# Mutating a minibinder against a Nocardia polyketide cyclase/dehydrase

The target is a polyketide cyclase/dehydrase from Nocardia, or possibly one domain of it.

Target sequence: MPNNLEASIDIAAAPEKVWSIVSDLSRVSELSPTTLKMIALGGVRDGAFTVNVNKVGWKIYPTTSRIVSFEPNKSFAFRMNENRTVWRYDLQPTATGTRVVETRTVDAKGLPGWLRGTIKVAMGGEQKFEADLVAGMRETLSKVKAAAER

Starting minibinder: MSKLSEESREELKELIKELRRAIEEAGVEEVKELAEKFADKLEELLENNRLSLEDYRKAVDEFMESIQGYGALSVSVLFKMAEISEVLQKNQ

A model of the two together, with the target as the first chain:
């Protein structure tokens, strides 16, 4: 099974300001190293399906997700349908602003064993791939910080 | 009644036609049948001036639930669904 991944950052801005950036799907290409566009079918809300346009190298390909948490100023999470990874942003008020914790977990419960093996290969059972993902997560958080503190 | 402009209404008519063409190219017959029902629902809503962003979301939710377990929709179908959503979003 792939490891749970985590990155965090402290941002000198109120949770409402940070939320306006993290939850704004029109900004996804600015914040994500691989996702060009993320469209919530029928609008952004808890439970919405999204169509995501991704680019890795020369390949452009769609993925889909379901928004599984949409709590204003608190959390935003979506589960990728193709590999069952859950990407989550949690906002925690601090004395000087907001701490943002970004996690990637795998919801593999109830999956058949052959699918769990596919997820492991696709999502990285290799240390280098997961280290690259964490670096990308930190880059995303740094961009959120830069946008929020302007 | 939805608050679609005449231009958006015509654009949605064309997008639904394009969606049906994308569905025809899909290889999985069970998904194709369910996708055609989805397109029928959208056309009905549009013809009755009831295709709102919220009604689109409900139709999408029902469709996606119905195809759970059949694997992925084709690239063309997914992109047409996203285009329809964007047109409806503009008319919010």
């Amino acid at each position: 099974m792939p490891n749970n991944l985590e990155a965090s950052i402290d941002i000198a801005a109120a949770p409402e300001k940070v939320w306006s950036i993290v939850s704004d799907l029109s900004r996804v290409s600015e914040l994500s190293p691989t996702t060009l566009k993320m469209i919530a079918l029928g609008g952004v809300r808890d439970g919405a399906f999204t169509v995501n346009v991704n680019k890795v190298g020369w390949k452009i390909y769609p993925t889909t997700s379901r928004i599984v948490s949409f709590e204003p100023n608190k959390s935003f999470a979506f589960r990728m349908n193709e590999n069952r990874t859950v990407w989550r942003y949690d906002l925690q008020p601090t004395a000087t602003g907001t701490r943002v914790v970004e996690t990637r977990t795998v919801d593999a419960k109830g999956l058949p064993g052959w699918l769990r093996g596919t997820i492991k290969v696709a999502m990285g059972g290799e240390q280098k791939f997961e280290a690259d993902l964490v670096a990308g997560m930190r880059e995303t958080l740094s961009k959120v910080k830069a946008a929020a503190e302007r | 009644m939805s608050k679609l402009s005449e231009e958006s209404r015509e654009e949605l008519k064309e997008l639904i036609k394009e969606l049906r063409r994308a569905i025809e190219e899909a290889g999985v017959e069970e998904v194709k049948e369910l996708a055609e029902k989805f397109a029928d629902k959208l056309e009905e809503l549009l013809e009755n001036n009831r295709l709102s962003l919220e009604d689109y979301r409900k139709a999408v939710d029902e469709f996606m639930e119905s195809i759970q377990g059949y694997g992925a929709l084709s690239v063309s179908v997914l992109f047409k669904m996203a285009e329809i959503s964007e047109v409806l979003q503009k008319n919010q």

Every structure and effect on binding described here comes from computation, not from experiment.

## L53Q and L78A

What happens when the binder takes a polar glutamine in helix 3 and a small alanine in helix 4? Predicted affinity rises, and this mutant becomes the running best. Leu53 only lay against target Gly42, whereas Gln53 hydrogen-bonds to its exposed backbone. Leu78 reached target Val51, Pro62 and Thr64; Ala78 keeps just Val51. The binder shifts, its Arg57 also bonding to Gly42 and its Tyr56 meeting target Leu41 and Gly42. The smaller side chain may allow this repositioning, though neither mutation is tested alone.

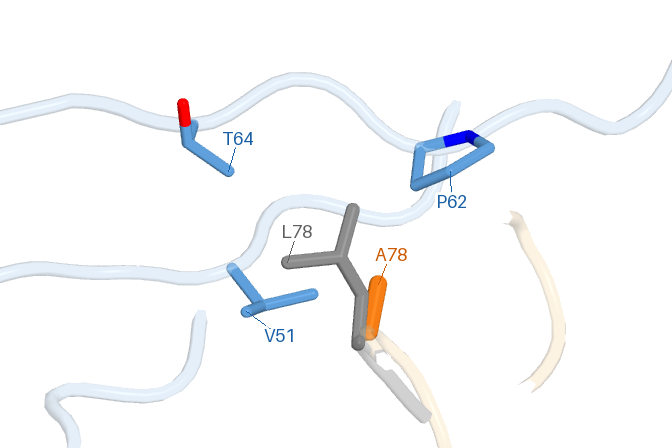
L78A beside target Val51, Pro62 and Thr64, with the old side chain gray, the new one orange and target residues blue. Throughout, dashed lines are the polar contacts of just the one model drawn; the text goes by what most predictions agree on, which may be fewer bonds.

## R57V and D61S

How does binder helix 3 fare with two fewer charges? Computed binding goes down. Arg57 bonded to the backbone of target Gly42, and Asp61 formed a salt bridge with target Arg45. The mutant binds in a different predicted pose, with Val57 against target Phe49 and Ser61 grazing it. The lost polar links may outweigh any relief from removing Arg57's positive charge near Arg45.

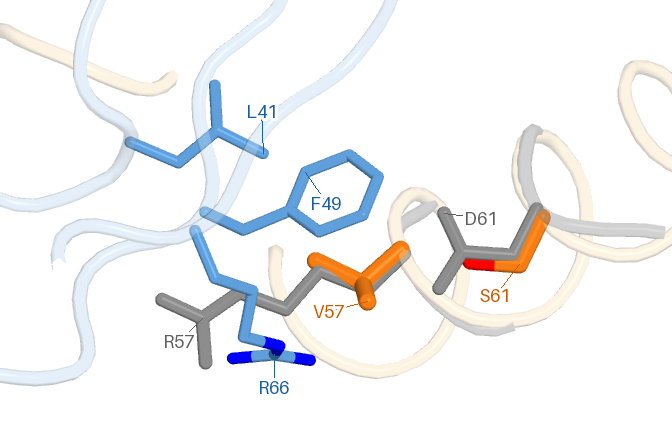
R57V and D61S with target Leu41, Phe49 and Arg66, the old binder overlaid on the new pose.

## V60G and S85K

Can the binder take glycine in helix 3 and lysine in helix 4? The predicted effect is strongly negative. Val60 and Ser85 both touched target Leu41, and Ser85 hydrogen-bonded to the backbone of target Ala40 and Gly42. The mutant cannot be placed reliably, so its contacts are unknown. Glycine removes a hydrophobic side chain, and lysine may be too long for the serine's site.

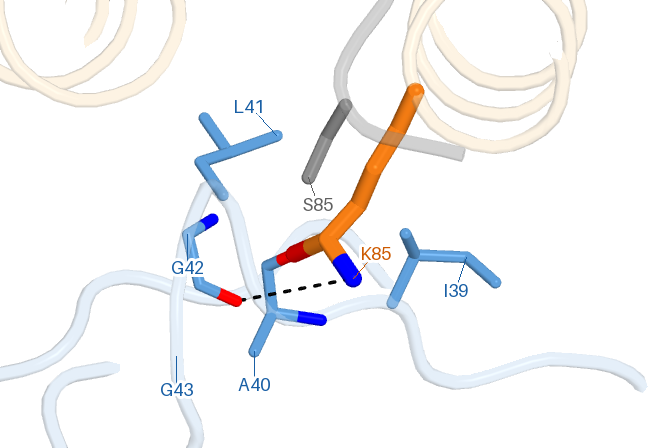
S85K near target Ile39, Ala40, Leu41, Gly42 and Gly43.

## F79I, A82F and E86K

What follows from these mutations along one face of binder helix 4? Predicted affinity falls sharply, and the model finds no dependable binding arrangement. Phe79 lay against target Val53, Ala82 and Glu86 against target Ile39, and Glu86 paired with target Lys37. Crowding by Phe82 and repulsion between Lys86 and Lys37 are both plausible causes.

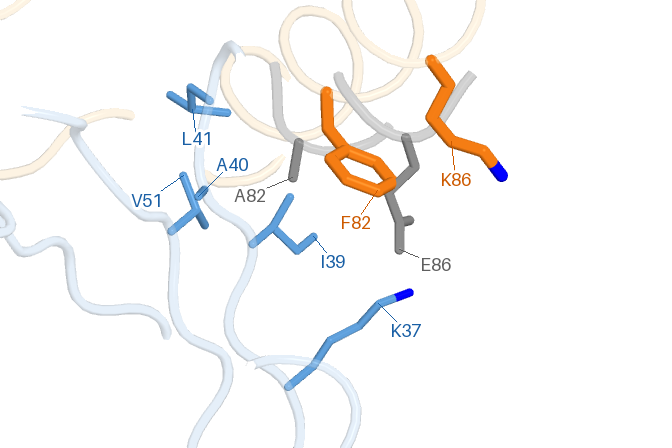
A82F and E86K with target Lys37, Ile39, Ala40, Leu41 and Val51.

## L34R and Q89K

What do added positive charges in binder helices 2 and 4 do? They are predicted to impair binding greatly. Position 34 has no lasting target contact either way, and Lys89 loses Gln89's faint touch on target Ala40, Gly42 and Gly43. Binder Gln53 loses its hydrogen bond, and Tyr56 leaves target Leu41 and Gly42. Arginine might disturb the binder's own fold, but that is conjecture.

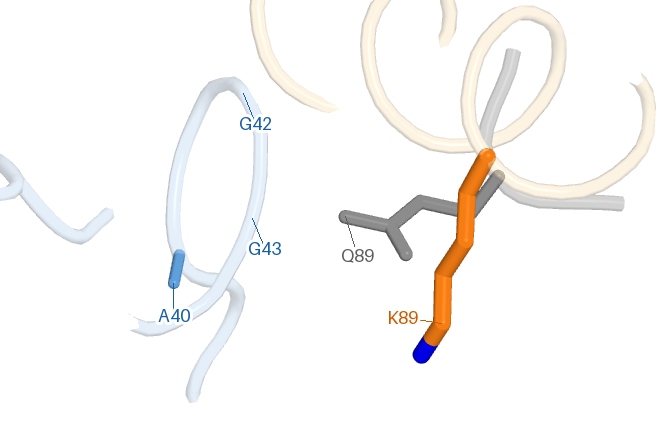
Q89K beside target Ala40, Gly42 and Gly43.

## R57M and F79G

How does the binder respond to methionine in helix 3 and glycine in helix 4? Computed binding drops steeply. Met57 still touches target Arg45, but its side chain cannot donate a hydrogen bond, and the link to target Gly42 is gone. Gly79 gives up Phe79's hydrophobic contact with target Val53 and may also loosen the helix.

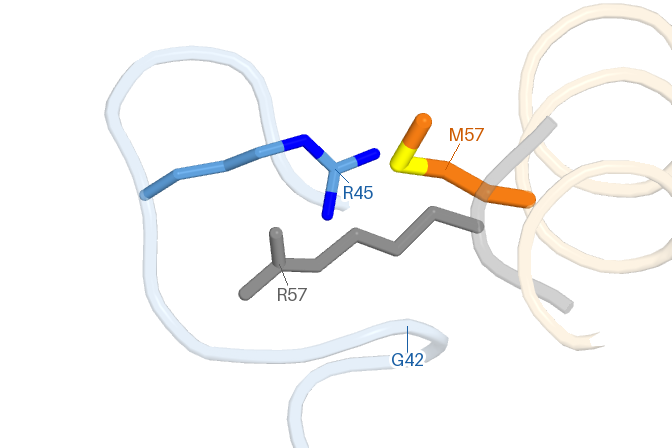
R57M with target Gly42 and Arg45.

## M64F, A78F and Q89S

Do two new aromatic rings and a serine near the binder's C-terminus help? Predicted affinity falls a long way. Phe64 keeps Met64's contacts with target Leu41 and Phe49 but loses target Thr64, which Phe78 now reaches. Ser89 makes no lasting contact. The binder shifts, and its Gln53 and Arg57 stop bonding to target Gly42, suggesting that the rings push helix 3 out of position.

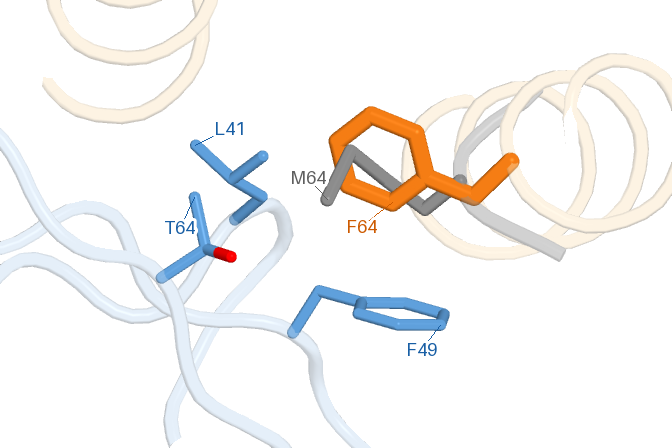
M64F among target Leu41, Phe49 and Thr64.

## Q53M and S85Y

What if two polar residues in binder helices 3 and 4 become more hydrophobic? The predicted effect is heavily negative, with no trustworthy placement on the target. Gln53 and Ser85 both hydrogen-bonded to the backbone of target Gly42, and Ser85 to that of Ala40 too. Methionine lacks glutamine's amide, and tyrosine probably cannot fit where serine did.

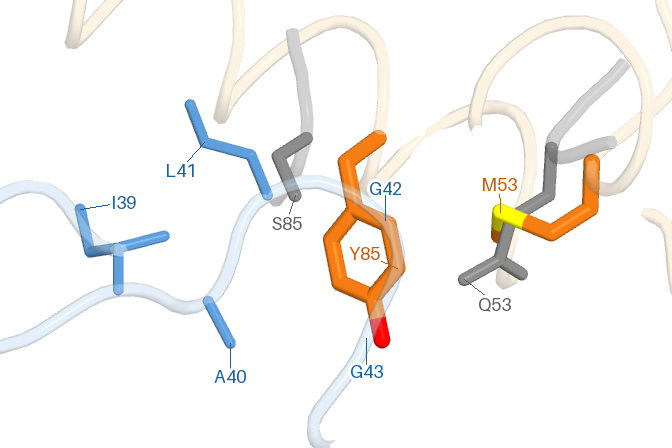
S85Y and Q53M along target Ile39, Ala40, Leu41, Gly42 and Gly43.

## L73M and A78L

What comes of restoring binder Leu78 and placing methionine in the loop before helix 4? The pair is predicted to impair binding. Leu78 regains target Thr64, which Leu73 brushed and Met73 does not. However, binder Gln53 and Tyr56 lose target Gly42, and binder Met64 loses target Leu41. As with Phe78, bulk here seems to cost contacts on helix 3.

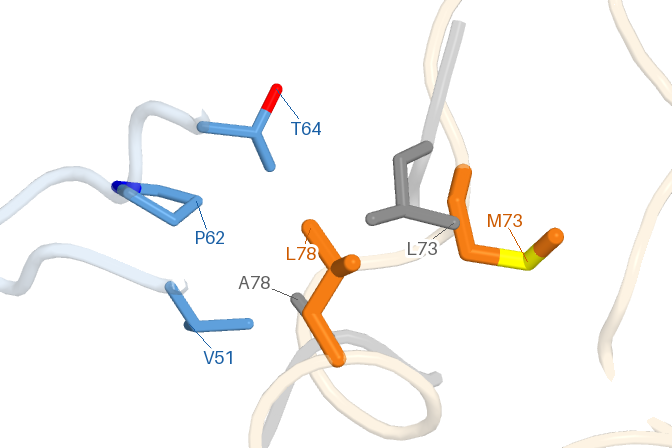
A78L and L73M with target Val51, Pro62 and Thr64.

## M1S and Q89K

How does binder Lys89 fare alongside a new N-terminal residue? Computed binding goes down. Position 1 stays clear of the target, and Lys89 again makes no lasting contact. The same binder Gln53 and Tyr56 contacts disappear as with L34R and Q89K. This points to the shared lysine, although the contacts do not show how it acts.

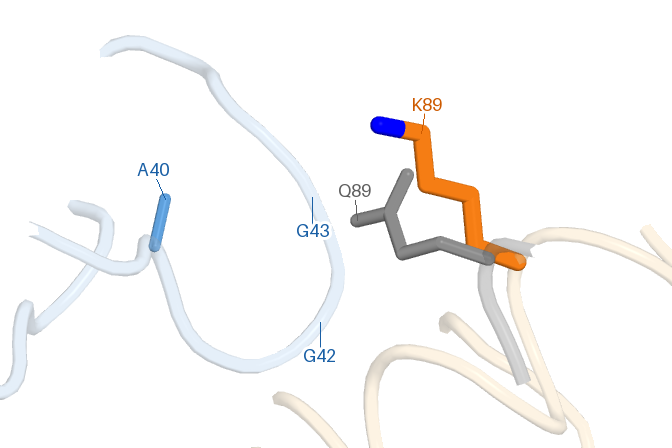
Q89K next to target Ala40, Gly42 and Gly43.

## E6K, Q53F and E65D

What do a charge reversal in binder helix 1 and a ring and shorter acid in helix 3 achieve? Predicted affinity falls. Position 6 is away from the interface. Phe53 covers target Gly42 and Gly43 without a hydrogen bond. Glu65 lay against target Phe49 and paired with target Arg66, which Asp65 only skims, probably for lack of reach. The binder shifts, and its Tyr56 and Met64 leave target Leu41.

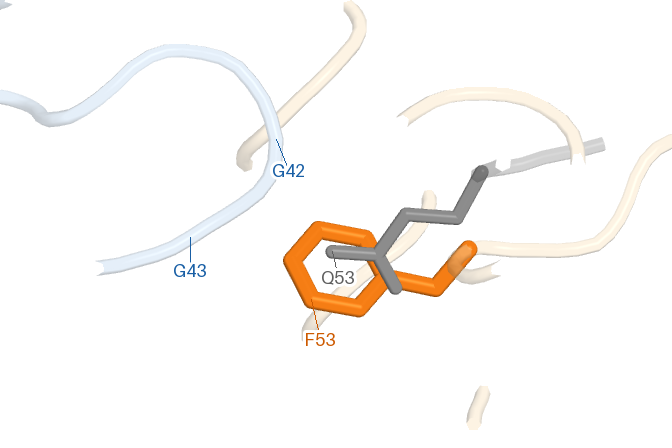
Q53F beside target Gly42 and Gly43.

## Q53G and V60M

How does binder helix 3 handle one smaller residue and one longer one? The predicted effect is negative. Gly53 loses the hydrogen bond to target Gly42, and Met60 only brushes target Leu41, which compact Val60 sat against. Binder Arg57's hydrogen bond and Met81's contact with Leu41 also go, so extra length does not seem to make a closer fit.

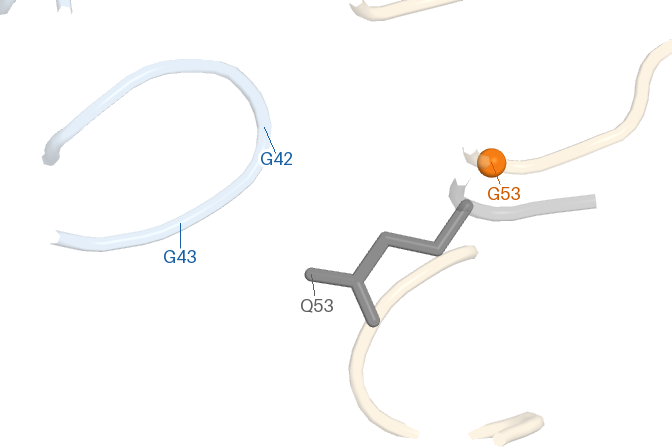
Q53G with target Gly42 and Gly43.

## M64I and S85L

Do branched hydrophobic residues suit these sites in binder helices 3 and 4? Computed binding goes down markedly. Ile64 loses Met64's hold on target Leu41 and Thr64 and merely grazes Phe49 and Arg66. Leu85 lacks the hydroxyl for bonding to target Ala40 and Gly42. The shifted binder gains contacts through Leu73 and Phe79, but these apparently do not compensate.

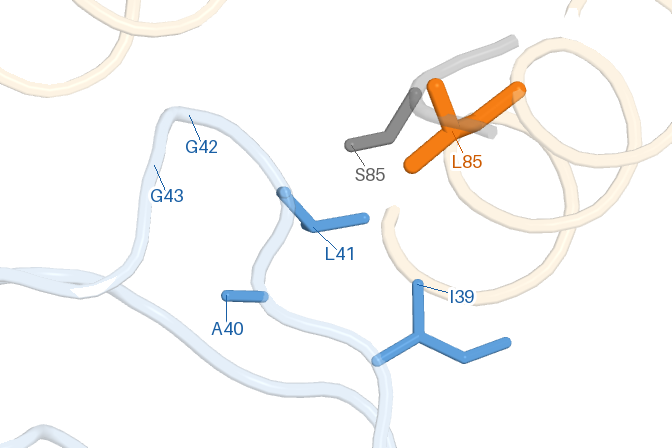
S85L against target Ile39, Ala40, Leu41, Gly42 and Gly43.

## Q68E and V75F

What do an acid in binder helix 3 and a ring in helix 4 bring? They are predicted to improve binding, and both enter the running best. Glu68 keeps Gln68's contact with target Phe49 and adds salt bridges to target Arg66 and Arg79, whose positive charges suit a carboxylate. Phe75 extends Val75's contact with target Pro62 to Ile60 and Tyr61. The gain comes despite binder Gln53 losing its hydrogen bond and Phe79 leaving target Val53.

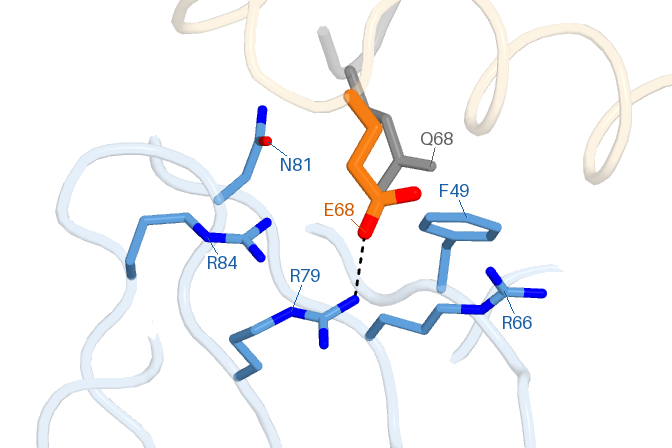
Q68E with target Phe49, Arg66, Arg79, Asn81 and Arg84.

## N48K, Q53Y and F75A

What if binder helix 2 gains a lysine, helix 3 gains a ring and helix 4 loses one? Predicted affinity rises, making this mutant the running best. Position 48 has no lasting target contact. Gln53 had been only brushing target Gly42; Tyr53 rests on it and hydrogen-bonds to the Gly43 backbone, offering a hydroxyl that Phe53 lacked. Ala75 keeps only target Pro62, but binder Ala78, Phe79 and Ala82 gain contacts with target Pro62, Val53 and Val51, respectively. Helix 4 may sit closer without the ring.

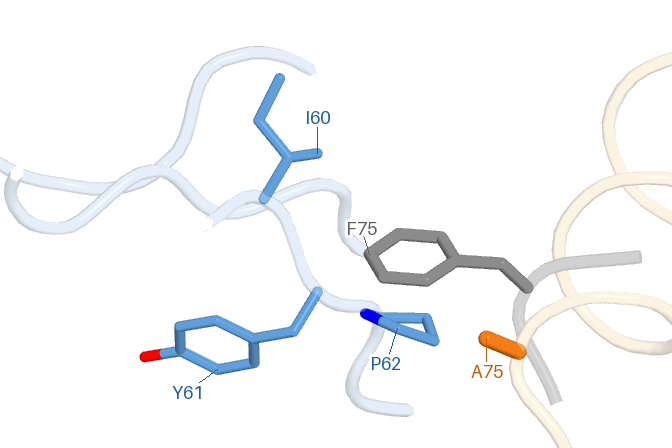
F75A beside target Ile60, Tyr61 and Pro62.

## E68I and F79L

How do aliphatic replacements fare in binder helices 3 and 4? Predicted affinity is essentially unchanged, and the running best stays. Ile68 trades target Phe49 and the salt bridges to Arg66 and Arg79 for contact with target Asn81. Phe79 covered target Val53, Tyr61 and Pro62, while Leu79 just grazes Val51 and Val53. The contacts do not explain this tolerance, but it suggests those salt bridges are not essential.

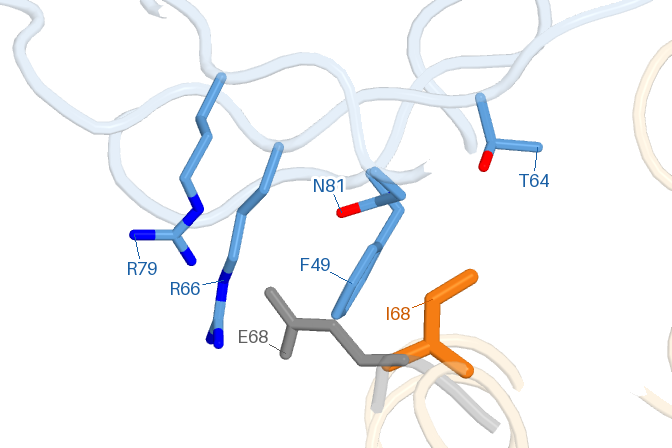
E68I among target Phe49, Thr64, Arg66, Arg79 and Asn81.

## A75Q and E86V

What happens when binder helix 4 gains an amide and loses an acid? The mutations are predicted to impair binding severely. Gln75 still touches target Pro62 and Val86 still touches target Ile39, but the salt bridge to target Lys37 is gone. Binder Tyr56 and Met64 also lose target Leu41. The missing charge is a likely cause, though glutamine's bulk may contribute.

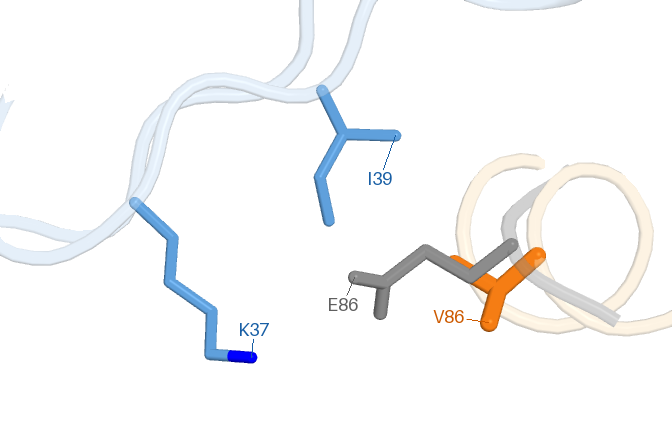
E86V with target Lys37 and Ile39.

## The resulting design

The best design carries N48K, L53Y, Q68E, V75A and L78A. Its interface is modelled with confidence, and its predicted binding is far better than the starting design's.

Final sequence: MSKLSEESREELKELIKELRRAIEEAGVEEVKELAEKFADKLEELLEKNRLSYEDYRKAVDEFMESIEGYGALSASVAFKMAEISEVLQKNQ

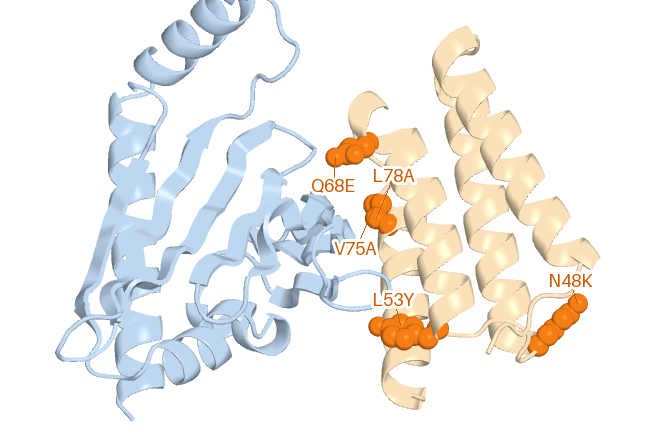
The final complex, with the target pale blue, the binder pale orange and side chains that differ from the start as orange spheres.

## What this target wants from a binder

Since mutations always come in groups, preferences at single positions are inferences. The predictions favor hydrogen bonds to the target backbone from Ala40 to Gly43, supplied by binder Tyr53, Arg57 and a small Ser85. They favor hydrophobic cover for target Leu41 from binder Tyr56, Val60, Met64 and Met81.

Over the target strands bearing Ile39, Val51 and Pro62, they favor alanines at binder positions 75, 78 and 82, with a larger hydrophobic residue at 79. Acids suit the surrounding positive charges: binder Asp61 for target Arg45, Glu65 for Arg66 and Glu86 for Lys37. Binder Glu68 pairs with target Arg66 and Arg79 but appears replaceable.

The predictions disfavor bulk at binder positions 78, 82 and 85, glycine at 53, 60 or 79, lysine at 89, and replacing Arg57, Met64 or Glu86 with the residues tried here.